# Side-chain swaps in a nanobody designed against ClpS

The target is the ATP-dependent Clp protease adapter protein ClpS from Roseobacteraceae. Bacterial ClpS proteins deliver substrates to the ClpAP protease.

Target sequence: MMMADGPKDGDDTELLTKTRPKTKRPPLYKVMLLNDDFTPMEFVVLVLERFFGLNHAQAFEIMLTVHKKGLAVVGVFSHEIAETKVAQVMDFARRHQHPLQCTMEKEE

Starting nanobody (VHH) sequence: QLQLVESGGGLVQAGGSMRLSCAASGSISGSLMGWHRQAPGKQRELVAAIFGGSTYYDDSVKGRFTISRDNTKNTVYLQMNSLKVEDTAVYYCARTLLLSPPWQYWGQGTQVTVSS

Co-folded model of the target and the binder:
């Protein structure tokens, strides 16, 4: 009785191709403030200090950049943190009846 | 209506010093206050600004000019040292409370002339 030898393919047990960790970091997102003609500067500084932990000088520099250039990057965060920051700022601004816009975009 | 009145301009020799004042008719608390200048044939440019305890300077004047304010006198100052002929311009005081340009209130300007 001759037994049929199935092809032996050692590649079926290859489990080592995943030992190298993914070196690519998770994507990061810029959080930005946009200018408008109605939001007071003091409110923008308050937002930056309260939600981004900036000191007065840092908040002033960003506020002045928004004023001069139309927008500024406030910080760079993971996707979930950036979404949270944007939501916090937008909710806070609308409760205070300010049209301040906060948005995010992927950093490449 | 808020009014801004500049004073202190005039003729000065290169290397000299001059102090400009901007008196406001009302409170400047909570405001961005700025000094702009317009040289002959050039566009008006922001030279220095102050908001609370924080200041901004154009690169052309850093280390030579100092902006300050006295909220009790509703007055903003520009101390100008080591003056150059290139600093010759009409200097304007301005105020805004709002995030976007334009600046809401302007003074009438004071002439600064730096001679060699």

Numbering is sequential along each chain and follows no antibody scheme. The site on the target includes a loop from Asn35 to Pro40, which carries the acidic Asp36 and Asp37. Beside it, a helical surface mixes hydrophobic residues (Met41, Val44, Val45, Phe60, Met63, Leu64 and Val66) with polar ones (Glu42, His56, His67 and Lys68).

Each trial makes one swap in the parent sequence, meaning the best design up to that point, and is compared with it. All structures, and all gains, losses and neutral effects, are computational estimates rather than measurements.

## 1. Tyr56 to Phe

With Tyr56 to Phe in CDR2, the binder is predicted to bind the target more tightly. The tyrosine rests against target Phe60 and Leu64 and hydrogen-bonds to Lys68. Phenylalanine gives up that bond but keeps both hydrophobic contacts, which suggests that the ring is the useful part and that this largely nonpolar patch is better matched without a hydroxyl. The swap is carried forward.

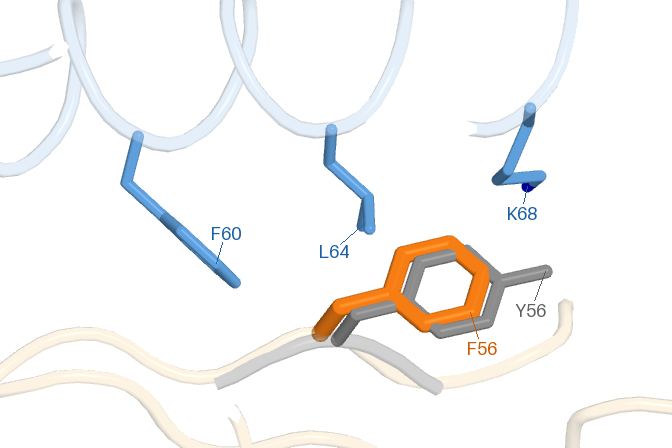
Binder Tyr56 to Phe, with the old side chain in gray, the new one in orange, and target Phe60, Leu64 and Lys68 in blue. These views use one predicted model apiece and draw its polar contacts as dashes; the description keeps to bonds found in a majority of the models.

## 2. Ser100 to Gly

In the Ser100 to Gly variant, the modelled interaction with the target is greatly strengthened. This CDR3 serine lies against target Asn35 and hydrogen-bonds to Asp37 and the Asp36 backbone. Glycine loses the side-chain contacts, keeps the main-chain bond with Asp36, and adds one from its backbone to target His67. Its small size and conformational freedom may let the loop settle more favorably against the target. The swap enters the parent sequence.

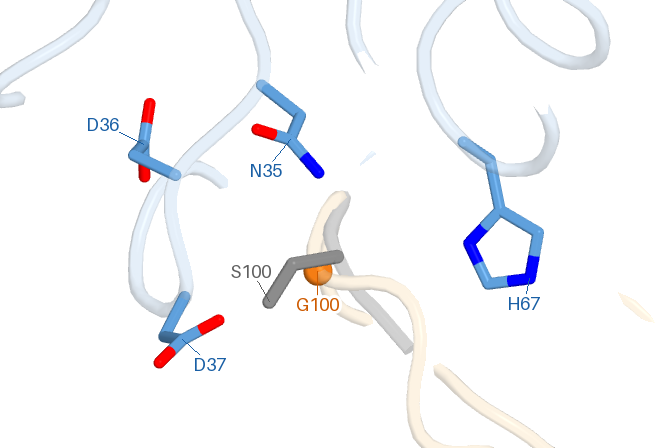
Binder Ser100 to Gly, with target Asn35, Asp36, Asp37 and His67.

## 3. Gly52 to Asp

The binder bearing Gly52 to Asp is expected to stick to the target about as well as the parent sequence. Gly52, in CDR2, only grazes target His56, whereas aspartate leans on it and forms a hydrogen bond. Binder Ser54 meanwhile loses its own bond to His56, so one polar contact appears simply to replace another. Gly52 is retained.

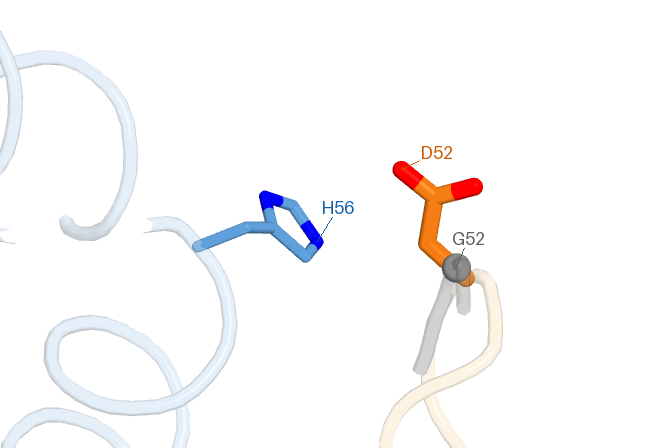
Binder Gly52 to Asp, beside target His56.

## 4. Pro101 to Gly

For the Pro101 to Gly variant, predicted binding persists essentially unchanged. The CDR3 proline makes only marginal contact with target Asn35, Asp37 and His67, while glycine bonds to Asp37 through its backbone. The backbone bond of binder Gly100 shifts from target His67 to Asn35, and binder Phe51 loses contact with target Met63. These gains and losses seem to cancel, and Pro101 stays.

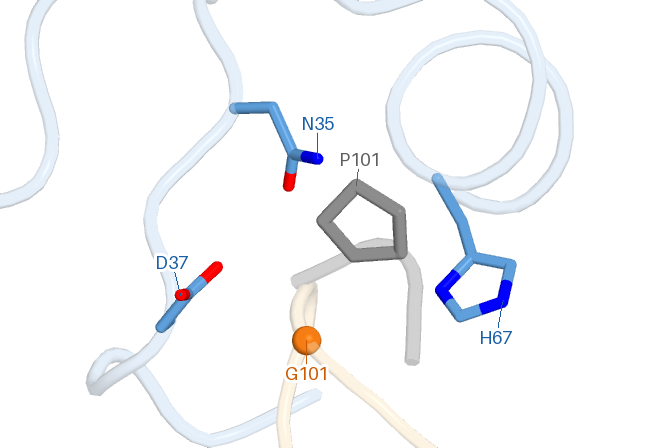
Binder Pro101 to Gly, with target Asn35, Asp37 and His67.

## 5. Gly52 to Val

With Gly52 to Val, the binder is predicted to bind more loosely. Valine presses against target His56, which glycine scarcely reaches. Unlike the tolerated aspartate, it offers the histidine no side-chain hydrogen bond, so it may add branched bulk without any polar compensation. The swap is not kept.

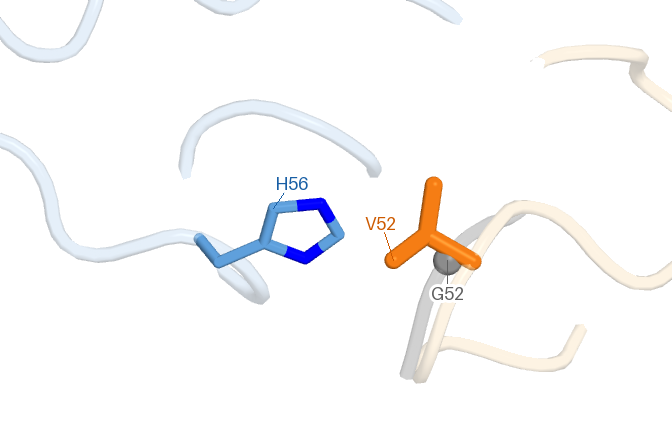
Binder Gly52 to Val, next to target His56.

## 6. Trp103 to Tyr

In the Trp103 to Tyr variant, the computed interaction is weakened. The CDR3 tryptophan both lies against target His67 and hydrogen-bonds to it. Tyrosine does neither and only brushes target Asp37, and the bond from binder Gly100 to His67 also disappears. The larger indole ring probably supports the contacts around this histidine in a way that a phenol cannot. Trp103 remains.

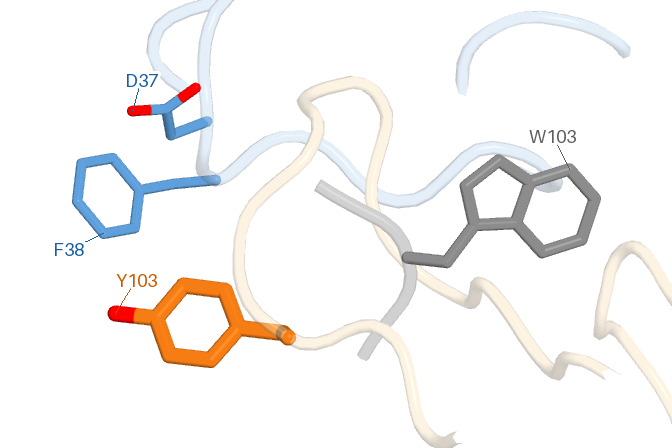
Binder Trp103 to Tyr, with the old binder laid onto the new pose and target Asp37 and Phe38 drawn.

## 7. Leu98 to Thr

The binder bearing Leu98 to Thr is expected to hold the target less well than the parent sequence. Leu98, in CDR3, covers target Phe38 and Pro40. Threonine contacts Phe38 and Thr39 and hydrogen-bonds to the Asp37 backbone, but no longer reaches Pro40. The new polar bond apparently does not repay the reduced hydrophobic coverage, and leucine is kept.

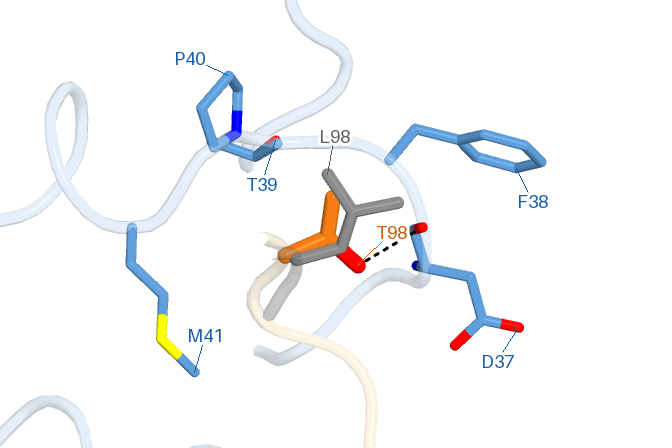
Binder Leu98 to Thr, with target Asp37, Phe38, Thr39, Pro40 and Met41.

## 8. Leu98 to Ser

For the Leu98 to Ser variant, predicted binding deteriorates sharply. Serine also bonds to the backbone of target Asp37, but it loses the packing against both Phe38 and Pro40, and binder Gly100 loses its bond to target His67. The order of leucine, then threonine, then serine follows their shrinking nonpolar surface, suggesting that this position depends on hydrophobic bulk. The parent sequence is unchanged.

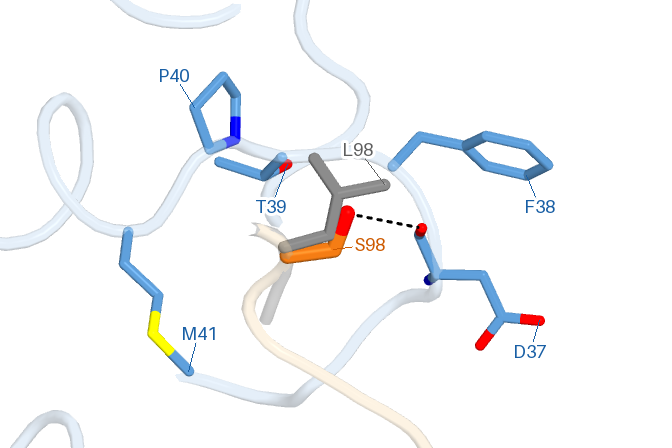
Binder Leu98 to Ser, alongside the target segment from Asp37 to Met41.

## 9. Pro101 to Arg

With Pro101 to Arg, the binder is predicted to bind much more loosely. In place of proline's faint contacts, arginine lies along target Asp37 and hydrogen-bonds to its backbone. Binder Gly100 trades its bond to target His67 for one to Asn35, but that also happens in the neutral trial 4 and is unlikely to explain the loss alone. A long side chain may be hard to accommodate here, even a positive one near an acidic loop. The swap is dropped.

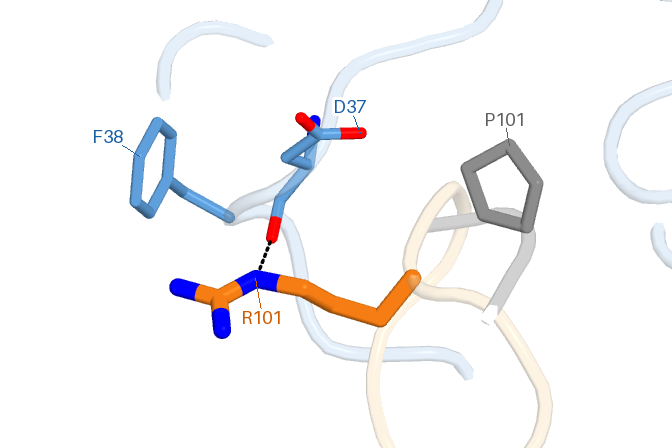
Binder Pro101 to Arg, with the old binder superimposed on the new pose and target Asp37 and Phe38 drawn.

## 10. Ala49 to Tyr

In the Ala49 to Tyr variant, the modelled interaction is greatly weakened. Ala49, in CDR2, has no consistent contact with the target. Tyrosine reaches target Phe60 and Leu64, but binder Phe56 loses both of them. Binder Ser54 also loses its bond to target His56, although binder Pro101 gains contact with target Asp37. The new ring seems to displace a neighbor from a patch that is already covered. Ala49 is retained.

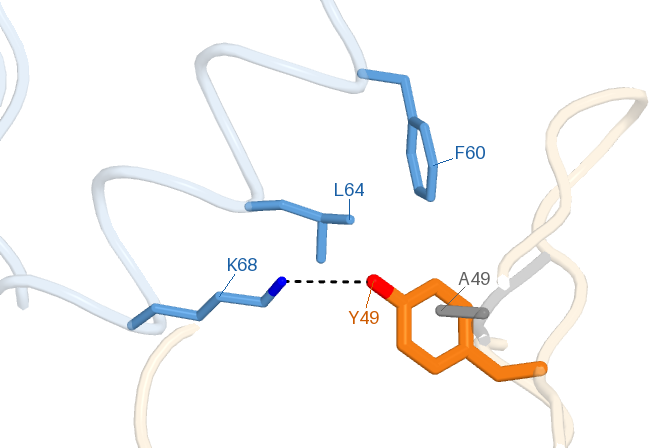
Binder Ala49 to Tyr, with target Phe60, Leu64 and Lys68.

## 11. Pro102 to Ser

The binder bearing Pro102 to Ser is expected to stick to the target better than the parent sequence. This CDR3 position is peripheral in both models, with proline skimming target Asp37 and serine skimming target His67. The contacts do not explain the gain, though releasing proline's constraint on the backbone is one possible cause. The swap is carried forward with Phe56 and Gly100.

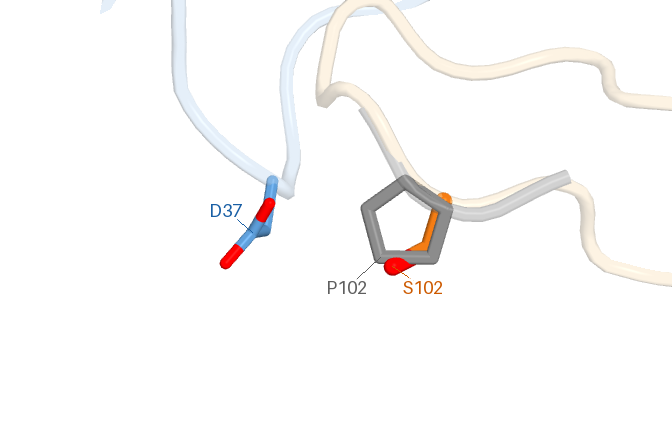
Binder Pro102 to Ser, near target Asp37.

## 12. Leu97 to Asp

For the Leu97 to Asp variant, computed binding stays about the same. Either residue at this CDR3 position forms a backbone-to-backbone hydrogen bond with target Met41. Because the contact uses the main chain, even a change from a hydrophobic to a charged side chain appears to matter little. Leu97 stays in the parent sequence.

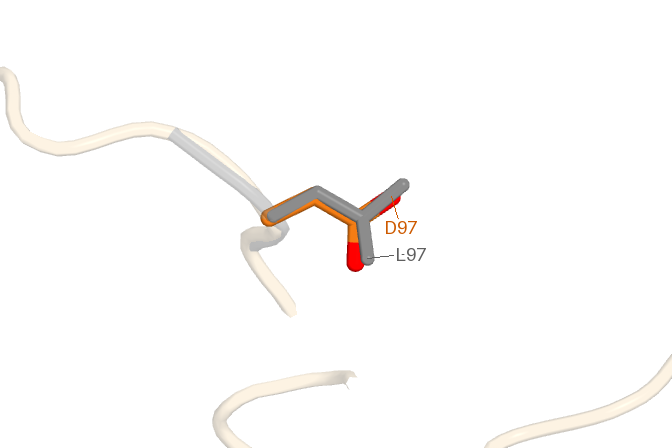
Binder Leu97 to Asp, with no target residue close enough to be drawn.

## 13. Pro101 to Leu

With Pro101 to Leu, the binder is predicted to bind far more loosely. Leucine retains proline's glancing contacts with target Asn35, Asp37 and His67 and extends them to Val66, Lys68, Lys69 and Gly70, but settles firmly against none. No lost contact accounts for the result. Taken with the glycine and arginine variants, it suggests that larger side chains fit poorly here whether or not they are charged. The swap is not adopted.

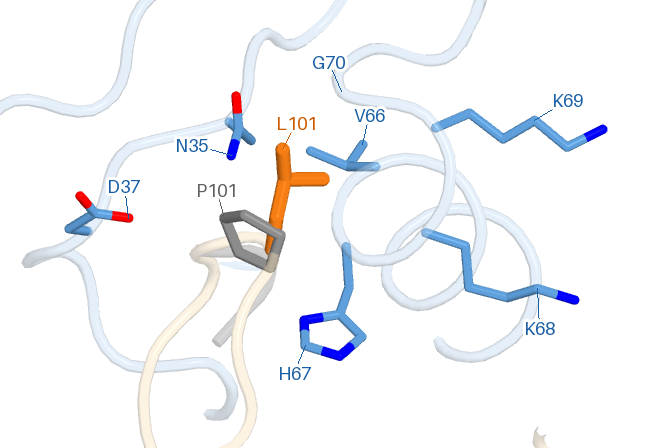
Binder Pro101 to Leu, with target Asn35, Asp37 and Val66 through Gly70.

## 14. Phe51 to Ile

In the Phe51 to Ile variant, the predicted interaction is severely weakened. Phe51, in CDR2, spans target Met41, Glu42, Val45, Phe60 and Met63, whereas isoleucine reaches only Phe60 and Met63. Binder Leu32 shifts from target Phe60 to Leu64 and His67, binder Phe56 exchanges target Phe60 for Lys68, and binder Ser54 loses its bond to target His56. The shorter, β-branched side chain probably cannot bridge this surface, which unsettles the surrounding contacts. Phe51 is kept.

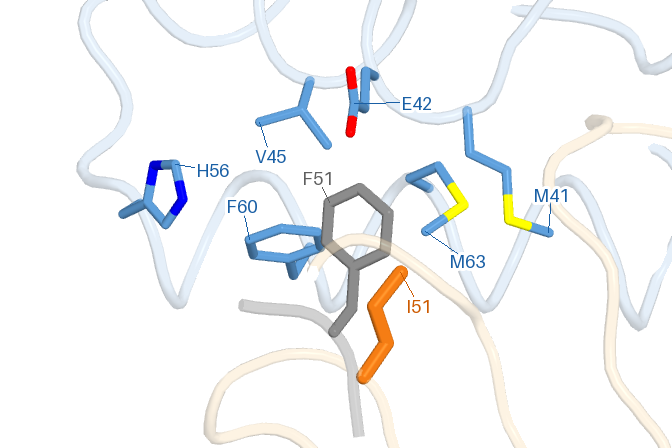
Binder Phe51 to Ile, with target Met41, Glu42, Val45, His56, Phe60 and Met63.

## 15. Pro101 to Arg, alongside Ser102

The binder bearing Pro101 to Arg, now next to Ser102, is expected to hold the target less well than the parent sequence. Proline lightly touches target Asn35, Asp37 and His67, and arginine merely grazes the last two. The penalty is milder than in trial 9, perhaps because the adjacent serine gives the loop more freedom, but bulk still appears unfavorable. Pro101 remains.

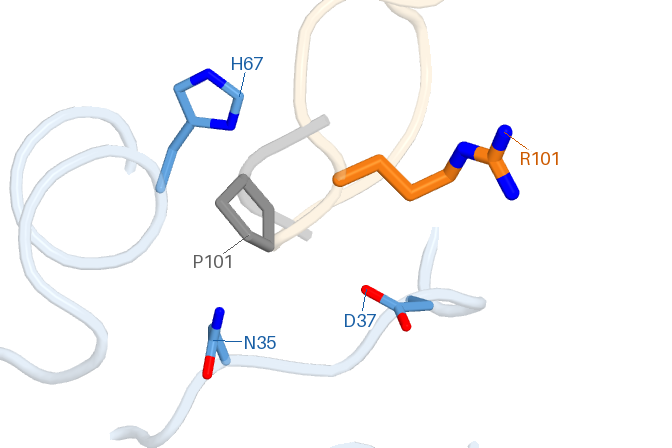
Binder Pro101 to Arg, with target Asn35, Asp37 and His67.

## 16. Phe51 to Met

For the Phe51 to Met variant, modelled binding persists at about the same level. Methionine loses target Val45 but preserves the contacts with Met41, Glu42, Phe60 and Met63. The contrast with isoleucine suggests that this position needs hydrophobic reach more than aromaticity, and that a long, flexible side chain can supply it. The parent sequence keeps Phe51.

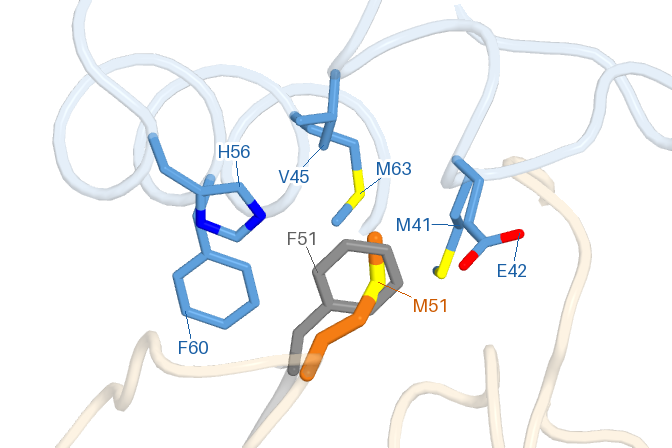
Binder Phe51 to Met, among target Met41, Glu42, Val45, His56, Phe60 and Met63.

## 17. Gly100 to Phe

With Gly100 to Phe, the binder is predicted to bind much more loosely. The glycine backbone hydrogen-bonds to target Asp36 and His67. The phenylalanine variant cannot be placed reliably on the target, so its contacts are unknown. A bulky ring plausibly obstructs the close approach of the main chain, in keeping with the preference for glycine over serine. Gly100 is retained.

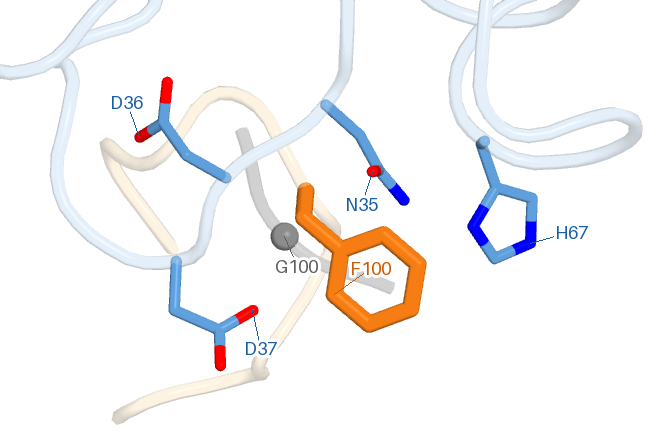
Binder Gly100 to Phe, with target Asn35, Asp36, Asp37 and His67.

## 18. Leu97 to Ile

In the Leu97 to Ile variant, the computed interaction is essentially preserved. The main-chain hydrogen bond with target Met41 survives, as it does with aspartate. The similar results for leucine, isoleucine and aspartate support the view that this position contributes mainly through its backbone. The swap is not carried forward.

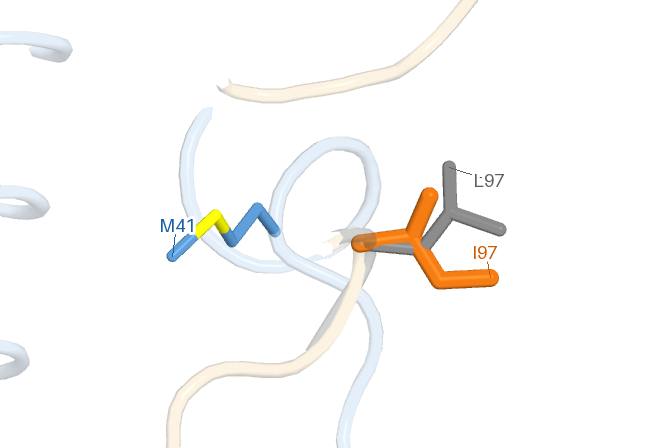
Binder Leu97 to Ile, beside target Met41.

## 19. Gly30 to Ile

The binder bearing Gly30 to Ile is expected to stick to the target about as well as the parent sequence. Gly30, in CDR1, hardly meets target Glu42, while isoleucine rests against it. Placing a hydrophobic side chain on a charged residue probably earns little, even though it adds contact. Gly30 stays.

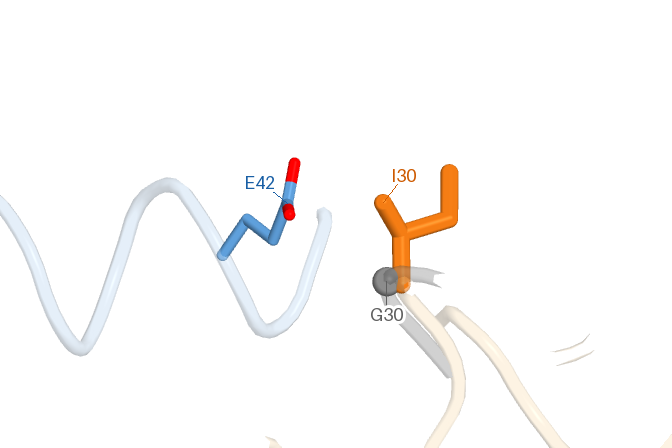
Binder Gly30 to Ile, next to target Glu42.

## The best design and what the predictions favor

The best design overall combines Tyr56 to Phe, Ser100 to Gly and Pro102 to Ser. It is predicted to bind far better than the starting nanobody, and its interface is modelled with confidence.

Final sequence: QLQLVESGGGLVQAGGSMRLSCAASGSISGSLMGWHRQAPGKQRELVAAIFGGSTFYDDSVKGRFTISRDNTKNTVYLQMNSLKVEDTAVYYCARTLLLGPSWQYWGQGTQVTVSS

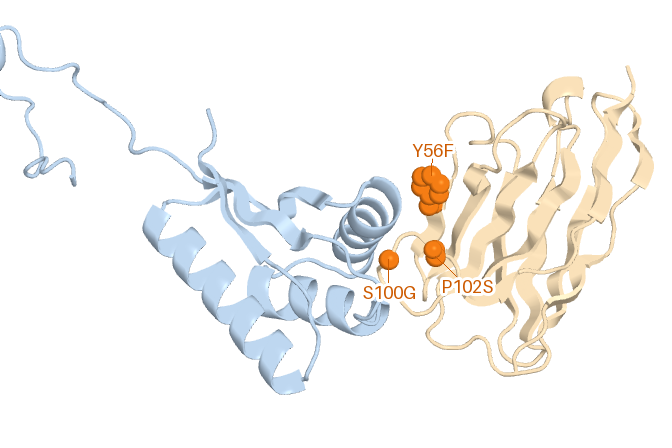
The whole final complex, with the target in pale blue, the binder in pale orange, and the side chains that differ from the start as orange spheres.

On the target's helical surface, the predictions favor hydrophobic side chains with enough reach. Binder position 51 does best with phenylalanine or methionine, bridging target Met41 and Phe60, and position 56 prefers phenylalanine to tyrosine against target Phe60 and Leu64. Binder Leu32, Ser54 and Thr96 add contacts on this face, and binder Leu99 nestles among target Asn35, Thr39, Val44, Met63 and Val66, although no trial varies these binder residues.

Along the target's loop, the predictions favor a close backbone fit, with binder positions 97, 99 and 100 bonding to the main chain of target Met41, Thr39 and Asp36, respectively. The preferred CDR3 has a hydrophobic leucine at 98, glycine at 100, a compact proline or glycine at 101, serine at 102, and tryptophan at 103 against target His67. Binder positions 30 and 97 tolerate the swaps tried, and 52 accepts glycine or aspartate.

The predictions disfavor bulk at binder positions 100 and 101, small polar residues at 98, isoleucine at 51, valine at 52, and tyrosine at 49 or 103. In these models, an added hydrogen bond or packing contact brings little when it costs one that the binder already makes.